Engineer: The target is the bacterial regulatory protein RecX: MSARTPLEIRALRMLARREHSRQELEQKLAAHRESCETDELAEVLDTLEQQGYLSEQRAVEQIARTRRARFGSHRIVHELKAKGIDSHWIDNILPTLKETELEAALYIWSKKFDHPPASKEERSKQVRFMMNRGFSMETIRQVFAQVGEAST

The starting minibinder is: GYKELAEISLKKAENSDDPDEKLLLLILADLLLYAAKKSDGEEISEEEREEMKKKMNILEISIKYAVKGDEEKMEKAIKALKALNKAAFN

A model of the two together, with the target as the first chain:
Amino acid sequence: MSARTPLEIRALRMLARREHSRQELEQKLAAHRESCETDELAEVLDTLEQQGYLSEQRAVEQIARTRRARFGSHRIVHELKAKGIDSHWIDNILPTLKETELEAALYIWSKKFDHPPASKEERSKQVRFMMNRGFSMETIRQVFAQVGEAST
Amino acid sequence: GYKELAEISLKKAENSDDPDEKLLLLILADLLLYAAKKSDGEEISEEEREEMKKKMNILEISIKYAVKGDEEKMEKAIKALKALNKAAFN
């Protein structure tokens, strides 16, 4: 057992607040230091990953879970890429995102709208909202099929 | 109770100029809110419980690091951490 350093303690405190991707944690720790010793930072991240405090898998799962309440898969994947998550981790979570997308879309739709669209204009407005949240057109059509859309 | 202690911890975190102190106080508040949720009899998922156990472990490490070399503070810290652990997880 080696003594922990101030940088390591700071990293642990950040990880206690939420999961982080390795890249996100690296960037936050680098911003806090007056001098950048790349070897020390990499060694801290390797140690915390080896000890199980830092996990790319848990970061991906937490982002997917917490963002699902507000967003479709397109926006969730975009955030994962922005946080430096490798494509293989993104590919690994895609089945879960696909499996949960319709349920999430129905929930988000019901929170925003009181009734199915009664006109083409209302449908277009609702489609634009759902697209902005990151849902595919396939998913949006399934939402309307379930909630009963007006005849076009 | 625990909710009030969490609010105190959050207020102290908001007023602190030390980023490391802010993080520590935020972790403490999270655990106090969790203890309040448990005390109120709310349902807690296994996932949430495991997340809070990780936070508790890190809080213990962080506080012990902060008071290392001071036996009086270490003894007080261990007592407080044991009490919080019992409130949150037992």

Analyst: Every structure and outcome here comes from computational prediction, not from measurement.

Engineer: What happens with D20->Y and D30->K, both in the binder's helix 2?

Analyst: The design is predicted to bind far worse than the start, which remains the incumbent. Binder D20 forms a salt bridge with target R10 and a backbone hydrogen bond to target R13, while binder D30 has no steady partner. The mutant cannot be placed reliably. Removing acids opposite an arginine-rich helix is a plausible cause, but neither mutation can be singled out.

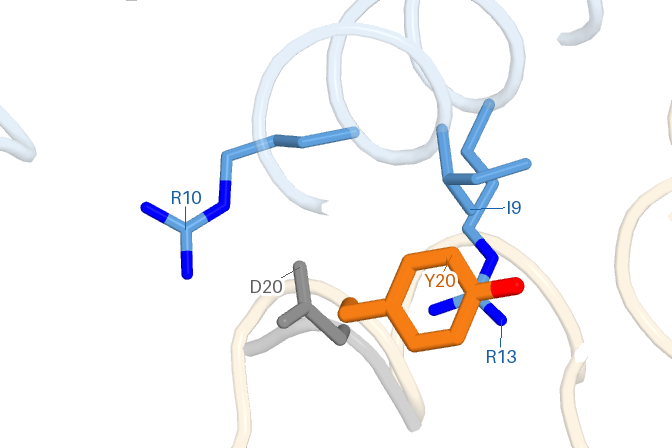
D20->Y overlaid on the incumbent's pose, with the old side chain gray, the new one orange and target I9, R10 and R13 blue. Dashes in these pictures mark polar contacts in a single prediction; the text goes by what most predictions agree on, which may be fewer bonds.

Engineer: And L26->F, in the same helix?

Analyst: The modelled interaction gets much weaker. The leucine rests against target R17, and with phenylalanine no dependable complex emerges. The larger, rigid ring may not fit there.

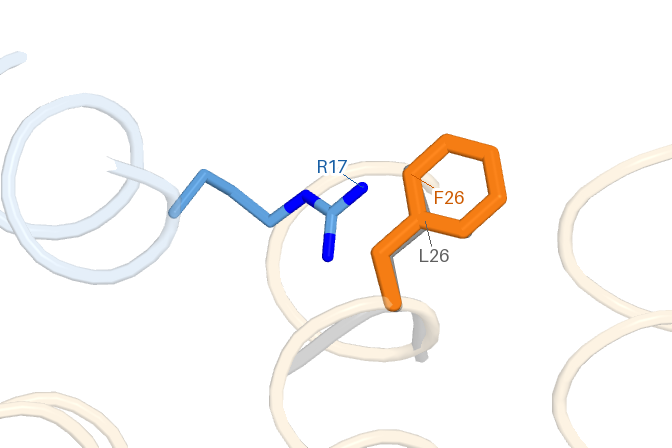
L26->F overlaid on the incumbent's pose, beside target R17.

Engineer: What about D20->E alone?

Analyst: Predicted binding is far worse. Glutamate keeps the charge that pairs with target R10, yet the binder's placement becomes uncertain. Its extra methylene may upset the geometry, at least in this version of the interface.

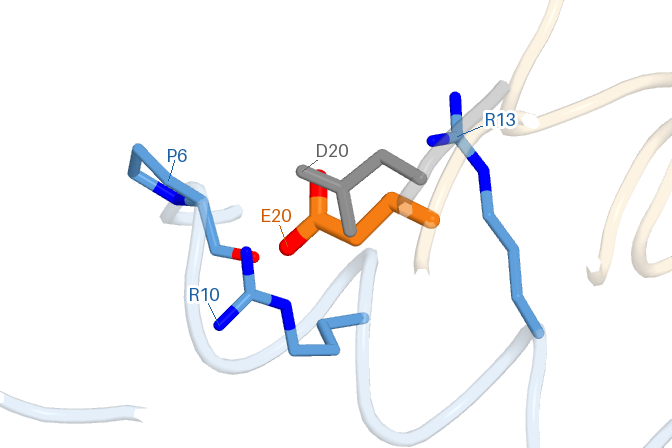
D20->E overlaid on the incumbent's pose, with target P6, R10 and R13.

Engineer: How does S62->E in helix 3 fare?

Analyst: It is expected to bind much worse. The serine lies against target R13 and hydrogen-bonds to it, whereas the mutant has no trustworthy pose. An acid can pair with arginine, but this spot may only have room for something small.

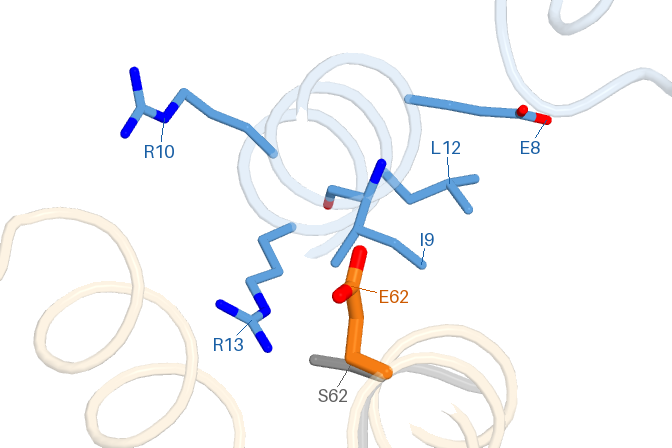
S62->E overlaid on the incumbent's pose, near target I9, L12 and R13.

Engineer: Back in helix 2, what does I27->D do?

Analyst: It greatly weakens the modelled interaction, leaving no clear binding arrangement. The isoleucine sits against target R13 and A16. Aspartate probably gives up that packing and puts a charge beside alanine's nonpolar methyl group.

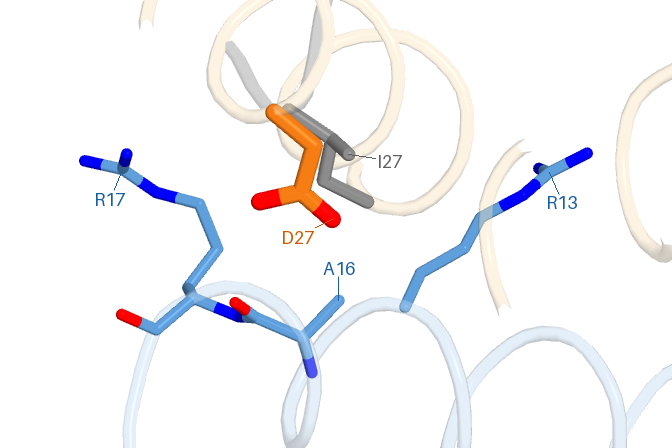
I27->D overlaid on the incumbent's pose, with target R13, A16 and R17.

Engineer: And I58->V in helix 3?

Analyst: This design is predicted to bind far worse. The isoleucine nestles among target L12, A16 and Y53, and the valine version cannot be positioned with confidence. Valine is just one carbon smaller, which suggests this hydrophobic patch needs filling closely.

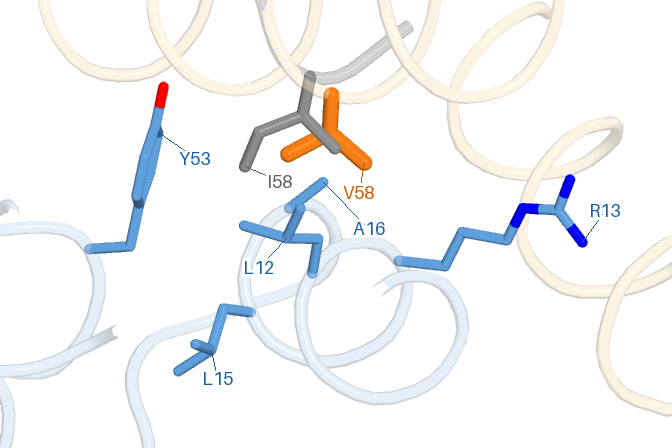
I58->V overlaid on the incumbent's pose, among target L12, L15, A16 and Y53.

Engineer: What about A66->I, further along that helix?

Analyst: Modelled binding gets much weaker. The alanine has no steady target contact and the mutant has no reliable pose, so contacts don't explain the loss. Crowding by the branched side chain is only a guess.

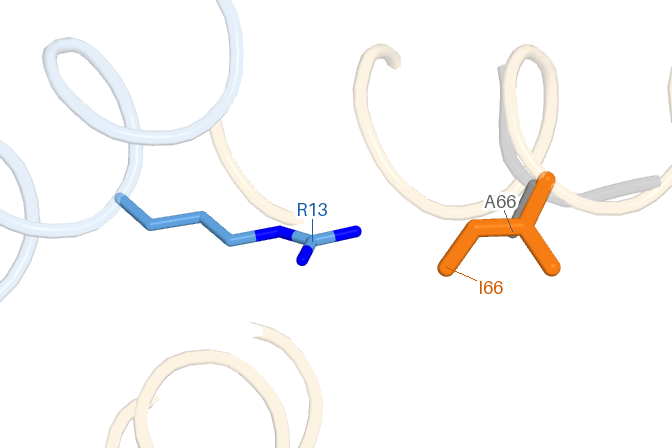
A66->I overlaid on the incumbent's pose, near target R13.

Engineer: What does L24->D in helix 2 give?

Analyst: A design predicted to bind far better, which becomes the incumbent. The leucine only grazes target R13, while aspartate lies against it and forms a salt bridge. Binder D20 now also touches and pairs with that arginine, and binder K54 gains a hydrogen bond to the backbone of target Y53. The earlier hydrogen bonds from binder D20 and S62 to target R13 are lost, but flanking the arginine with acids apparently outweighs that.

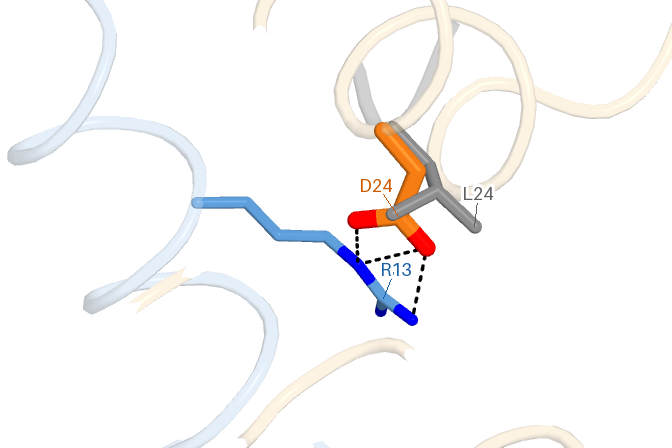
L24->D beside target R13.

Engineer: Keeping D24, what about L23->D with I27->T in the same helix?

Analyst: The modelled interaction gets stronger, and both mutations join the incumbent. Binder position 23 switches its contact from target R13 to R17. At position 27, isoleucine touches target R13, A16 and R17, whereas threonine keeps the A16 contact and hydrogen-bonds to R17. Binder I58 also reaches target L15. Threonine's methyl and hydroxyl may suit this mixed surface as the earlier aspartate at 27 does not, though the credit belongs to the pair.

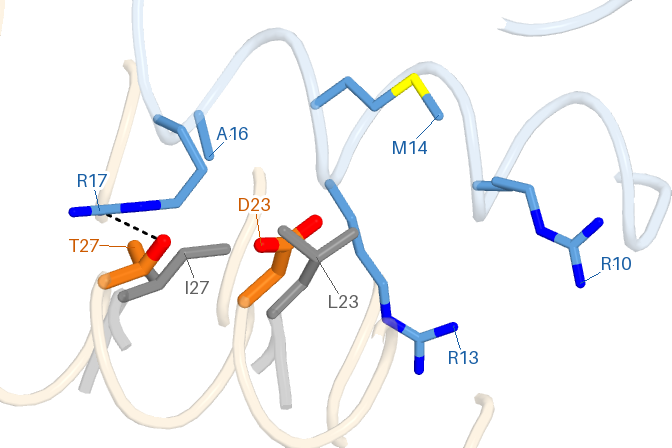
L23->D and I27->T, with target R13, A16 and R17.

Engineer: On that incumbent, how does K55->Y in helix 3 do?

Analyst: It is predicted to bind much worse. The lysine hydrogen-bonds to the backbone of target A16, despite the like charge of target R17 nearby. Tyrosine removes that repulsion but yields no convincing complex, perhaps because the bond is lost or the ring is too bulky.

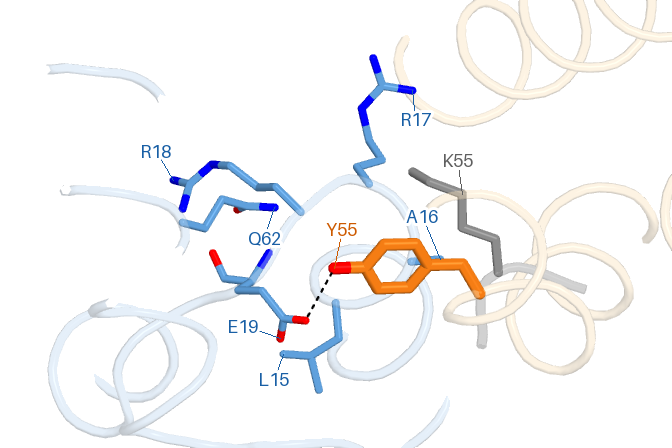
K55->Y near target A16, R17 and E19.

Engineer: Suppose D20->E is combined with Y65->E in helix 3?

Analyst: Predicted binding is about the same, so the incumbent stays. Binder E20 keeps the salt bridges to target R10 and R13. Binder E65 still touches target I9 but loses tyrosine's contact with P6, and binder K54 loses its bond to the target Y53 backbone. Given the earlier result for D20->E, the reworked helix 2 may be more forgiving, although Y65->E could also contribute.

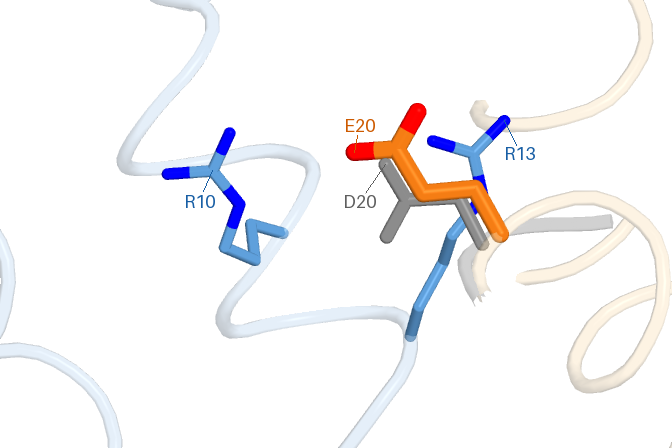
D20->E with target R10 and R13.

Engineer: What about E47->D with N57->E, both in helix 3?

Analyst: The modelled interaction holds level, and neither is kept. Shortening binder residue 47 loses its salt bridge to target R65. Binder E57 hydrogen-bonds to target Y53, which the asparagine hardly reaches, while binder K54 again loses its bond to that residue's backbone. These changes may cancel, or each may matter little.

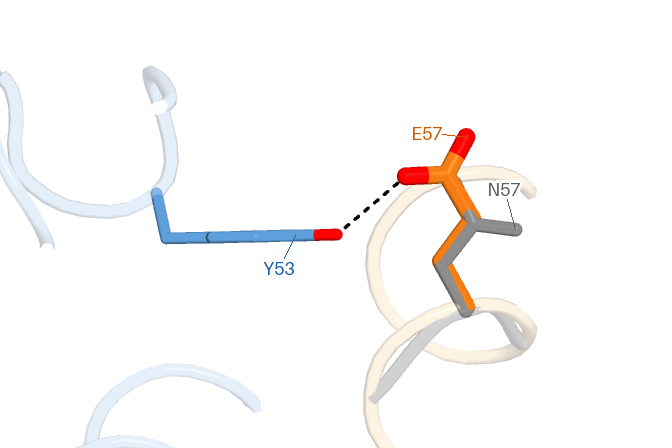
N57->E beside target Y53.

Engineer: And K54->Q, in that helix too?

Analyst: There is no real change in predicted binding, and the incumbent stands. The lysine contacts target L15 and Y53 and forms a salt bridge with E19, but sits near the target's positive R58. Glutamine keeps the Y53 packing and backbone bond, gives up L15 and E19, and hydrogen-bonds to R58. That looks like an even trade.

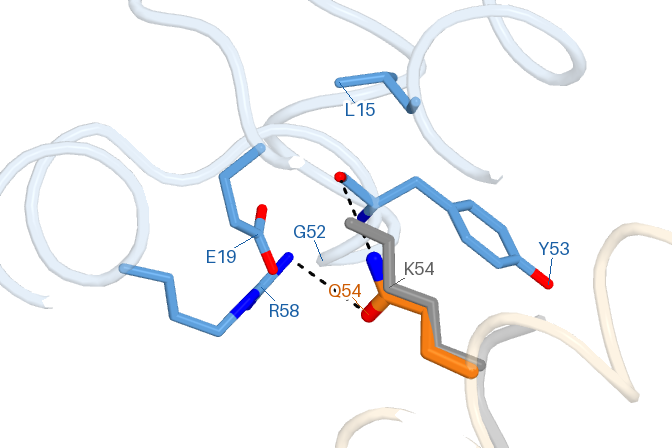
K54->Q among target L15, E19, Y53 and R58.

Engineer: What does N57->A do by itself?

Analyst: It leaves modelled binding essentially unchanged and is not carried forward. Asparagine and alanine both merely brush target Y53, so this position seems peripheral.

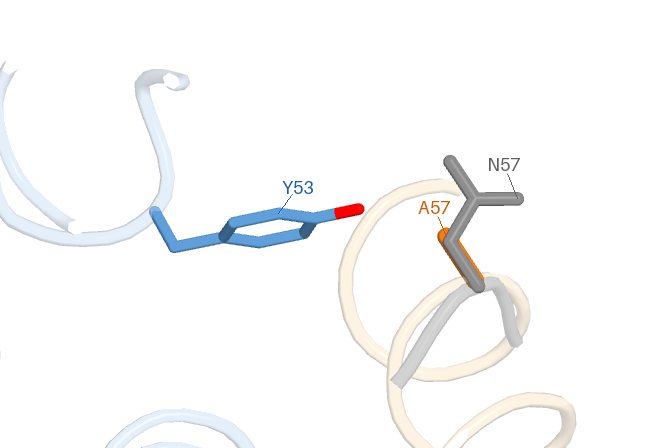
N57->A beside target Y53.

Engineer: How about D20->W together with K54->Y?

Analyst: The design is expected to bind far worse. The binder shifts, with W20 against target V77 and Y54 only skimming target R75 and N132. The salt bridges to target R10, R13 and E19 disappear, as do binder S62's contacts with R13. Aromatic rings presumably cannot replace that charge pairing, but each mutation's share is unknown.

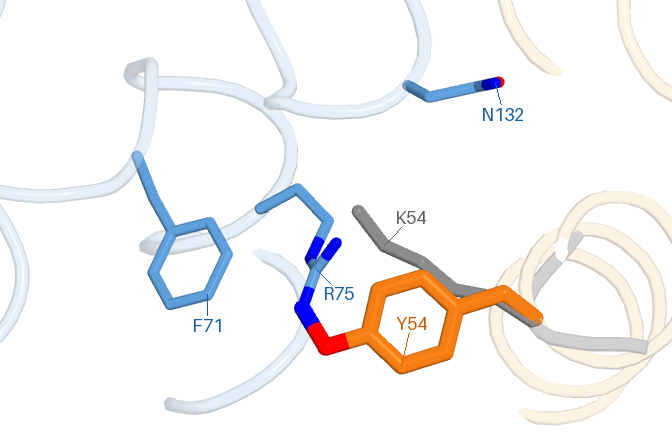
K54->Y with the incumbent overlaid on the new pose, near target F71, R75 and N132.

Engineer: And L26->Q with T27->Y in helix 2?

Analyst: The modelled interaction becomes far weaker. In the incumbent, both binder residues engage target R17, and the threonine also touches target A16. The mutant's placement is unresolved. Tyrosine may crowd the site, or glutamine may pack less well than leucine, and the pair doesn't separate these possibilities.

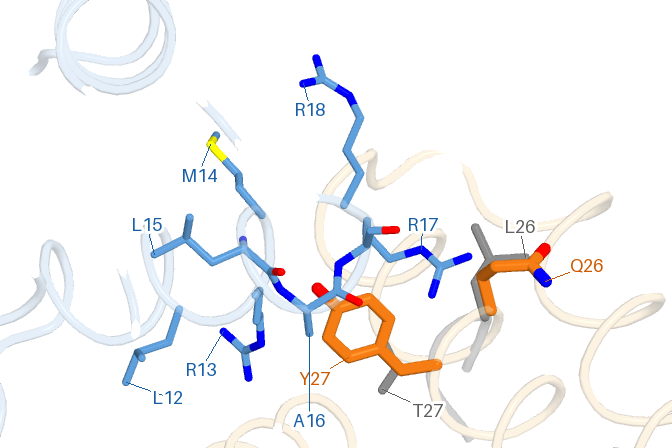
L26->Q and T27->Y overlaid on the incumbent's pose, with target R13, A16 and R17.

Engineer: Which design comes out best overall?

Analyst: The one carrying L23->D, L24->D and I27->T, which has a confidently modelled interface and is predicted to bind far better than the start. Its sequence is: GYKELAEISLKKAENSDDPDEKDDLLTLADLLLYAAKKSDGEEISEEEREEMKKKMNILEISIKYAVKGDEEKMEKAIKALKALNKAAFN

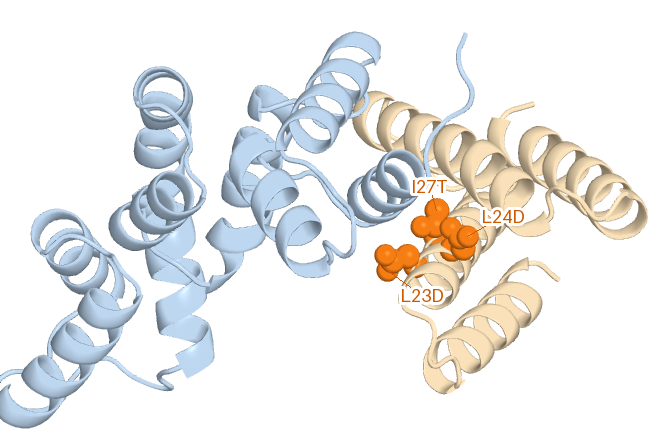
The whole final complex, with the target pale blue, the binder pale orange and the side chains changed from the start as orange spheres.

Engineer: So what does RecX want from a binder?

Analyst: The predictions favor an acidic helix 2 facing the target's arginines. Binder D20 pairs with target R10 and R13, and binder D24, the clearest single gain, joins it at R13. Binder D23, L26 and T27 gather around target R17, with binder D30 adding a salt bridge.

On helix 3, they favor a snug hydrophobic I58 against target L12, L15, A16 and Y53, a small S62 beside target R13, and K55 reaching the target A16 backbone. Binder I61 and Y65 extend the packing toward the target's N-terminus. Binder position 57 is permissive and 54 accepts glutamine, while 47 and 65 tolerate the changes made within pairs.

The predictions argue against aromatic rings at binder positions 26 and 55, and probably at 20 and 27, where the evidence comes from paired mutations. They also disfavor shortening 58 or enlarging 66. Negative charge needs careful placement: it suits position 24, but at 27 or 62 it sharply weakens modelled binding.